Interviewer: A glutamine on one helix of our target, an EthD domain-containing protein from an Actinomycetes bacterium, meets a cluster of threonines on the starting nanobody.

The target is: MTVKVHIWLRRKEGISPEDFREYWVNTHAPISRDGYEHLKGYDIHLVTKVPRDAEAPYDGLAVLTWEDRDGFGADMQSEVAKQGTDDLANFTSASGLLFVEEIPVK

The nanobody starts as: QVQLVESGGGLVQPRGSLRLSCAASGFTDNILGMSWYRQAPGKEREMVSTITTYLDTTNYSDSVKGRFTISRDNAKNTVYLHMNSLKPEDTAVYYCNALALGENPWGQGTQVTVSS

Predicted structure:
Amino acid sequence: MTVKVHIWLRRKEGISPEDFREYWVNTHAPISRDGYEHLKGYDIHLVTKVPRDAEAPYDGLAVLTWEDRDGFGADMQSEVAKQGTDDLANFTSASGLLFVEEIPVK
Amino acid sequence: QVQLVESGGGLVQPRGSLRLSCAASGFTDNILGMSWYRQAPGKEREMVSTITTYLDTTNYSDSVKGRFTISRDNAKNTVYLHMNSLKPEDTAVYYCNALALGENPWGQGTQVTVSS
């Protein structure tokens, strides 16, 4: 069974949206991308516009995918997992985690 | 933030059993996994067992495989370590640790003593 995780991120106070993007893509994401042995997918979804200039609930969404439970478990029990979760404090003010089911309808 | 409180330690005879508990409180929604570590006098802290949230994937150090079982009660935000076939070498302070988004908190520990 595929394991898919959404992690929503709010930008750390005092860094620009550009710096948030650059840190995530160039510093944070490589920790997981290169370190997790079983990670099969990692997508970043940055919020670029909110209608009527409303406050967005988050600034970006990480979508991570494993092919099965064993690979997810092995990666979450690794030192890479500790490194990645600790690094969030360097560029986020808040984050949250959701396990999700992906249902393609088109 | 996340706070962890261990309980269930004590004095036990060799080949006896104990169950340790680690209750998580505070902002527990971001916990990815929970672990037990132990530290014997004069030794470095070492991993004993881990469990992931949601899927309950477990791992054990070689020294405890087949004797210890980790489990989780999601409704209570509590992780258990069921220790069987205890040996004097298992004597240590047992610590709970959480892997959480943005922090890795520790509990204060609970003493397990296996009489020789």

How do they fit together?

Designer: Numbering each chain sequentially, that glutamine is Q77. The binder's CDR2 lies along its helix, while CDR1 and CDR3 reach the strand around target L97. All structures and effects here are computed from predicted interfaces, not measured. Each step builds on the reference, the best design so far.

Interviewer: Tell me what L55T/L101F does to predicted affinity.

Designer: It lowers it. Binder L55 rests against target R69 and F72, and L101 nestles among I7, L88 and S95 through L97. The variant has no reliable placement, so either mutation could be responsible.

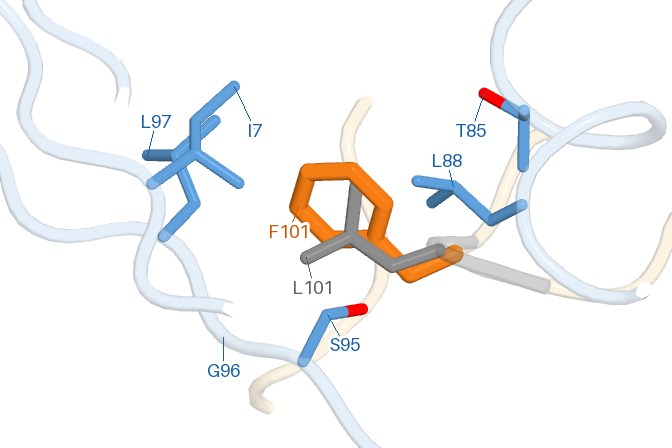
L101F beside target I7, L88 and L97, with the old side chain gray, the new orange and target residues blue. Here and below, any dashes link polar atoms that lie close in one sampled model; the text follows the consensus of the predictions, so the two can differ.

Interviewer: With N59L/N104L, is the binder expected to become less sticky?

Designer: Yes, much less. Binder N59 only grazes target Q77, and N104 brushes K82, T85 and D86. Leucines may suit these polar surroundings poorly, but the resulting pose is uncertain.

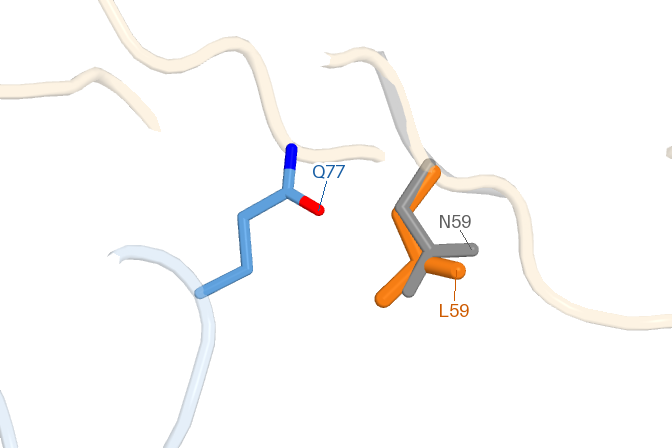
N59L near target Q77, laid onto the reference pose.

Interviewer: Evaluate the effect of A100S/N104G.

Designer: Predicted affinity decreases, and the placement becomes unclear. Both original CDR3 residues barely reach target T85, so contacts explain little. Glycine might loosen the loop.

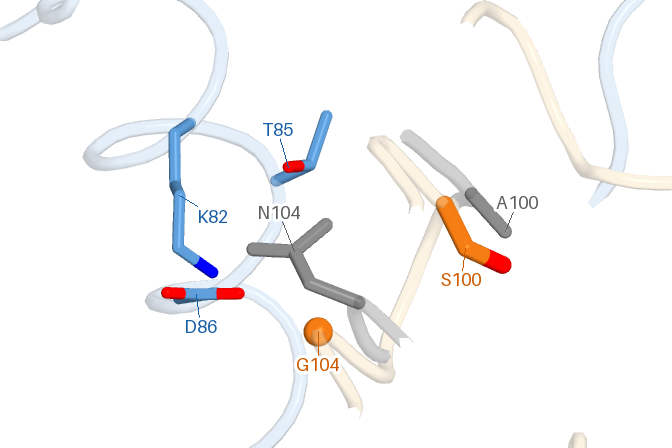
A100S/N104G near target K82, T85 and D86.

Interviewer: Would N30I/L101F make a stronger or weaker binder?

Designer: Far weaker, by prediction, with no dependable pose. Binder N30 in CDR1 hydrogen-bonds to the backbone of target S95 and L97, which isoleucine's side chain cannot do. Phenylalanine may also crowd the L101 site.

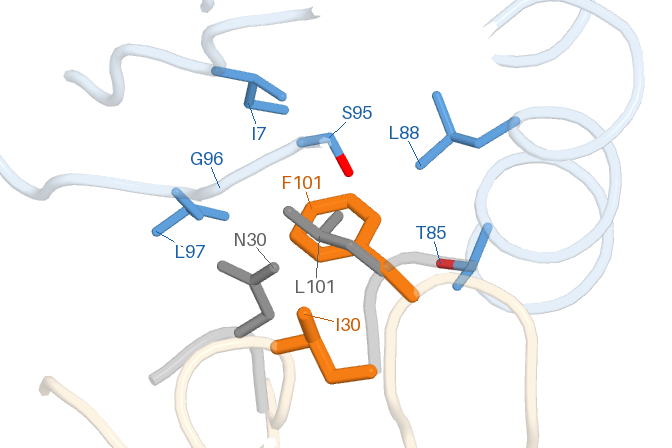
N30I/L101F with target I7, L88, S95 and L97.

Interviewer: Where does L55P/N104G land relative to the reference?

Designer: Far below it in the predictions. Proline replaces the leucine against target R69 and F72, while glycine removes a CDR3 side chain. Without a trustworthy pose, I cannot separate their effects.

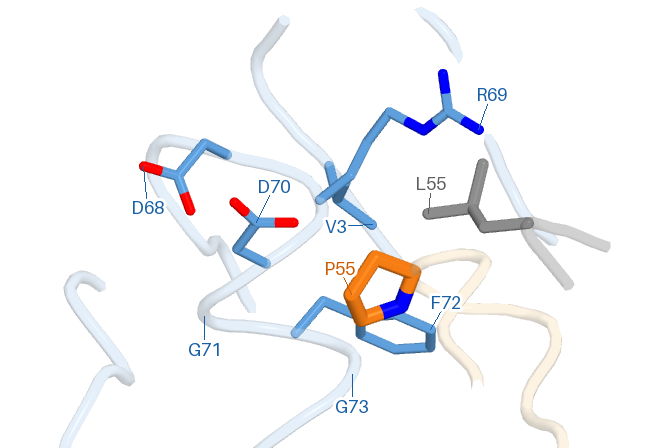
L55P near target R69 and F72, laid onto the reference pose.

Interviewer: What's the binding verdict on L55P/T57I?

Designer: Favorable: stronger predicted binding, and a new reference. Binder P55 retains the R69 and F72 contacts, so proline can fit here. I57 keeps threonine's G73 contact and backbone bond to Q77, and adds packing on R69, plausibly through its extra hydrocarbon. Elsewhere, binder L99 reaches M76 and N104 bonds to T85.

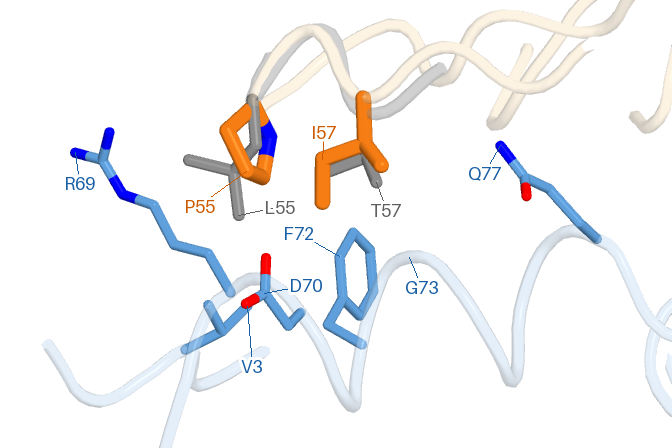
L55P/T57I beside target R69, F72, G73 and Q77.

Interviewer: What does Y54F/G102K do to affinity?

Designer: It sharply lowers the predicted affinity, leaving the pose unresolved. Binder Y54 leans on target F99, and G102 bonds backbone to backbone with T85. Phenylalanine keeps the ring, so I suspect lysine's bulk, though nothing isolates it.

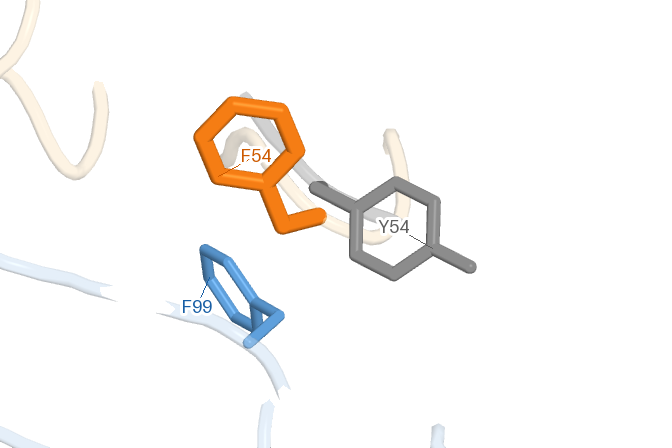
Y54F near target F99, laid onto the reference pose.

Interviewer: Does Y54Q/A100H make the binder less sticky?

Designer: Yes, much less in the model, and no clear pose emerges. Glutamine removes the ring against target F99, while histidine adds bulk near T85. Either could matter.

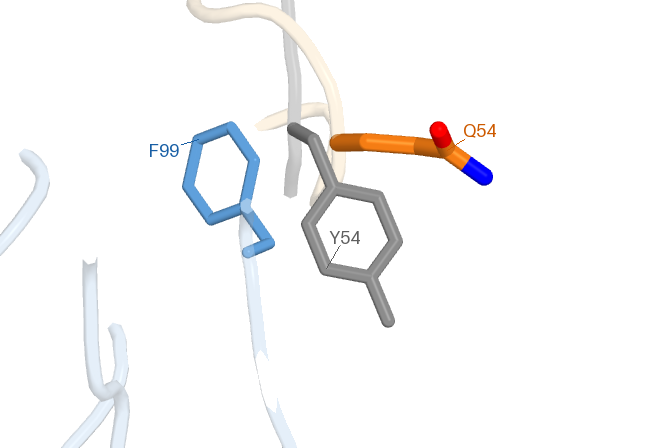
Y54Q near target F99.

Interviewer: How would you evaluate T28I/G33Q?

Designer: Computed affinity increases, and both mutations carry forward. Neither CDR1 position held a steady contact before, and I28 still doesn't. Q33 now lies against target M76 and bonds to its backbone, probably filling space glycine left empty. Binder T53 also gains F99, while N104 loses its T85 bond.

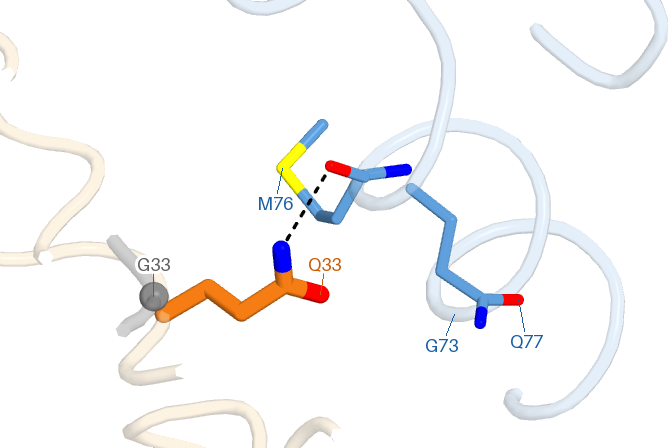
G33Q beside target G73, M76 and Q77.

Interviewer: Is D29E/G102A stronger or weaker?

Designer: Weaker, as modelled. Binder position 29 still just skims target L97, and position 102 keeps its backbone bond to T85. The contacts don't explain the decline.

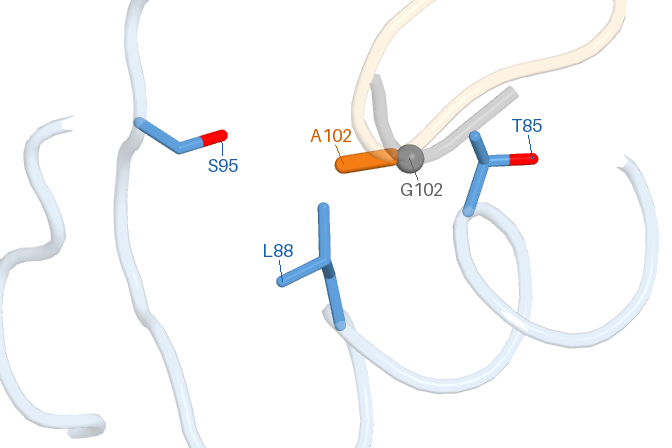
G102A near target T85, L88 and S95.

Interviewer: Where does I31V/L99F land?

Designer: Far below the reference in predicted binding. Binder I31 hardly meets target L97, whereas L99 sits against A81 and T85. A rigid ring may fit that helix badly, but the variant's placement is uncertain.

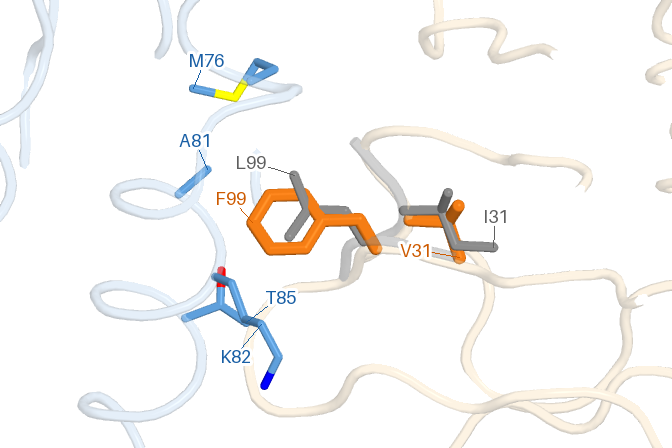
I31V/L99F with target M76, A81, K82 and T85.

Interviewer: And the verdict on Q33M/I57V?

Designer: Favorable: much stronger predicted binding, making this the reference. Binder M33 gives up glutamine's hydrogen bond but packs against both M76 and Q77. The smaller V57 still covers R69 and G73. Snug nonpolar packing may suit this helix, though the mutations share the credit.

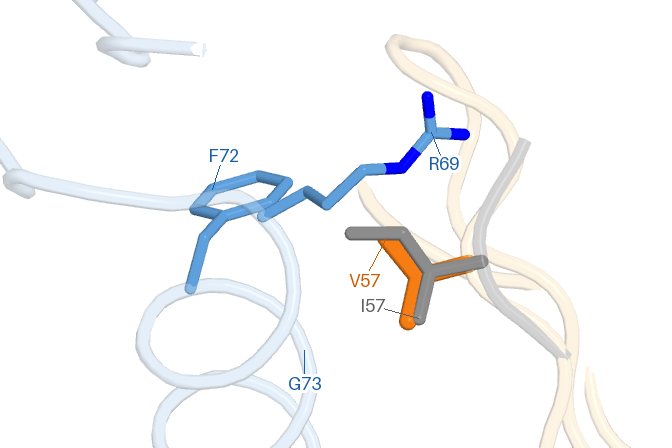
I57V beside target R69, F72 and G73.

Interviewer: Tell me what M33R/V57I does.

Designer: It greatly lowers predicted affinity. Binder R33 bonds to the backbone of M76, Q77 and S78 but stops packing on M76. I57 trades R69 for D70 and Q77. Elsewhere, binder L32, T52 and T53 lose L97, F72 and F99 respectively, although T52 gains Q77 and N104 bonds to K82. The added hydrogen bonds apparently don't repay the lost hydrophobic packing.

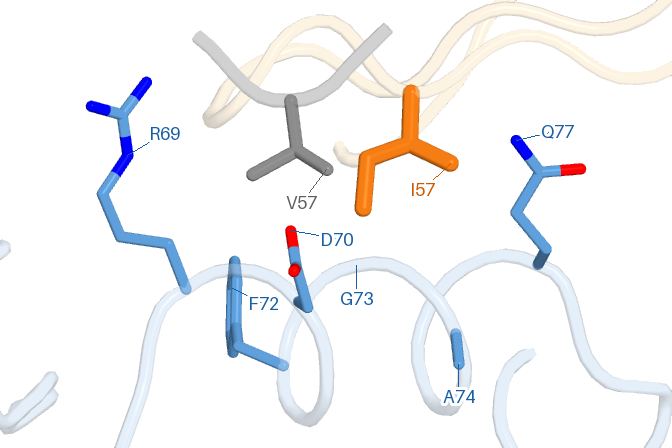
V57I beside target R69, D70, G73 and Q77.

Interviewer: Is A100W/L101T less sticky?

Designer: Yes, far less by prediction, with no settled pose. Tryptophan adds a large ring near target T85, and threonine probably underfills the leucine's hydrophobic site by I7, L88 and L97.

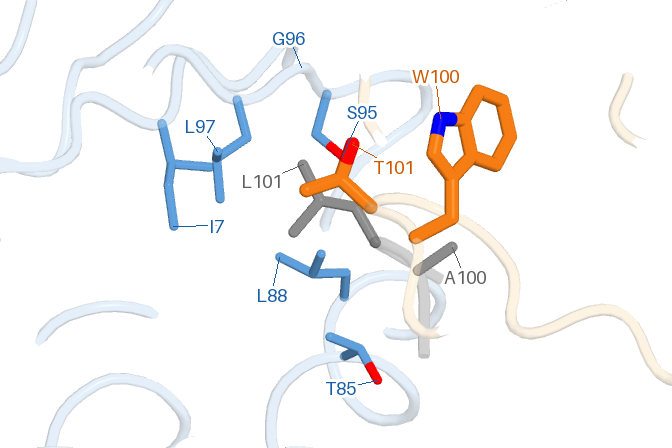
A100W/L101T near target I7, T85, L88 and L97.

Interviewer: Evaluate N59G/L99R.

Designer: Modelled affinity decreases. Binder N59 now packs on target Q77, and glycine nearly abandons that contact. R99 keeps A81 and K82 and bonds to M76's backbone, but loses T85. Its positive charge beside K82 may also cost something.

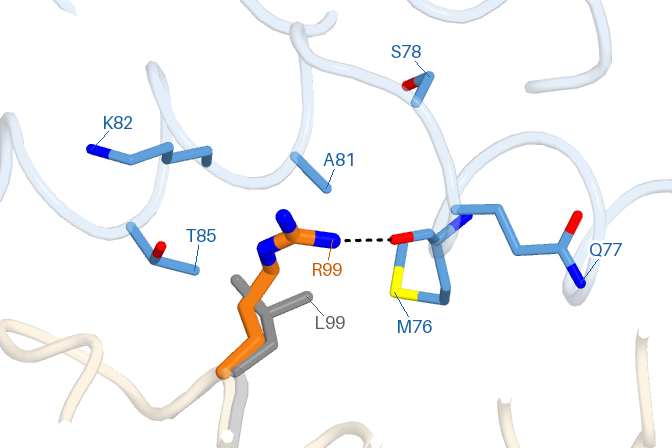
L99R beside target M76, A81, K82 and T85.

Interviewer: Would you call N30F/V57E stronger or weaker?

Designer: Much weaker in the prediction, and its position is unclear. Phenylalanine cannot make N30's bonds to the target strand, and glutamate puts a charge where valine packs on R69 and G73.

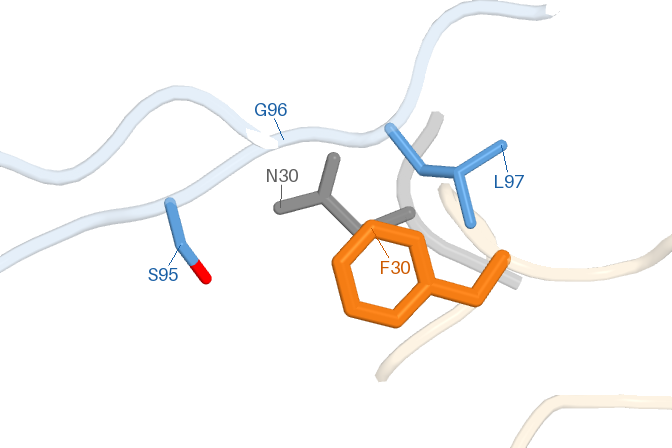
N30F near target S95, G96 and L97.

Interviewer: Where does T52D/N104V land?

Designer: Far below the reference, computationally, without a convincing pose. Binder T52 touches target F72 and M76, hydrophobic neighbors that probably disfavor aspartate. Valine also replaces the polar N104 against K82.

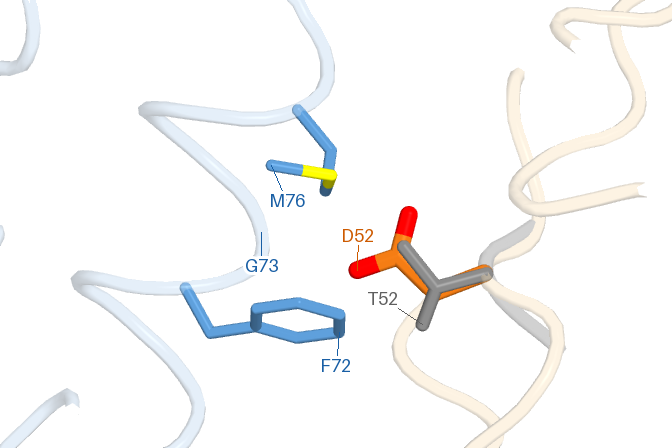
T52D near target F72, G73 and M76, laid onto the reference pose.

Interviewer: What's the verdict on Y54F/V57Y?

Designer: Unfavorable: weaker predicted binding. Binder F54 still meets target F99, and Y57 adds D70 to valine's R69 and G73 contacts. Tyrosine could be too bulky, or the hydroxyl at 54 could matter; the contacts don't say.

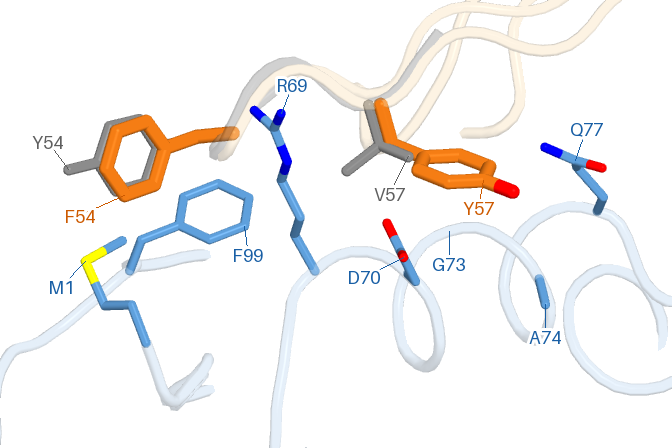
Y54F/V57Y near target R69, D70, G73 and F99.

Interviewer: Which design comes out best overall?

Designer: The one carrying T28I/G33M/L55P/T57V, with a confidently modelled interface and far stronger predicted binding than the start.

Its sequence is: QVQLVESGGGLVQPRGSLRLSCAASGFIDNILMMSWYRQAPGKEREMVSTITTYPDVTNYSDSVKGRFTISRDNAKNTVYLHMNSLKPEDTAVYYCNALALGENPWGQGTQVTVSS

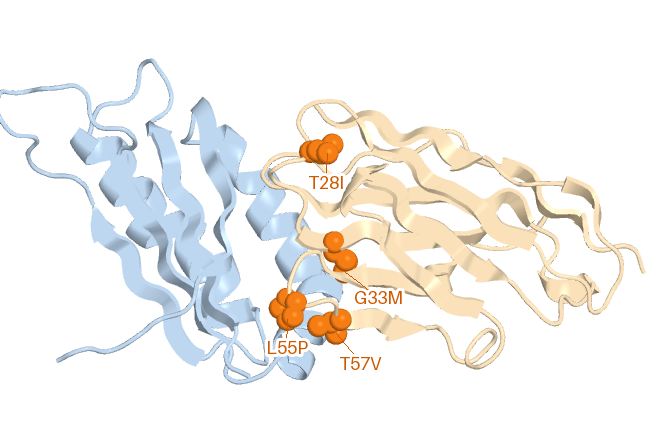
The final complex, target pale blue and binder pale orange, with side chains differing from the start as orange spheres.

Interviewer: What does this target want from a binder?

Designer: The predictions favor close, largely nonpolar packing along the helix from R69 to Q77: methionine at binder 33 against M76 and Q77, proline at 55 against M1, V3, R69 and F72, and compact valine at 57 over G73. They also favor keeping binder L32, L99 and L101 as hydrophobic anchors, Y54's ring on target F99, and T52 against F72 and M76. The polar anchors are binder N30 on the strand backbone, T50 on Q77, and G102's backbone on T85.

They disfavor charges at binder 33, 52, 57 and 99, larger rings at 57, 99 and 101, and replacing N30, G102 or N104. Because the mutations come in pairs, each of these preferences remains an inference.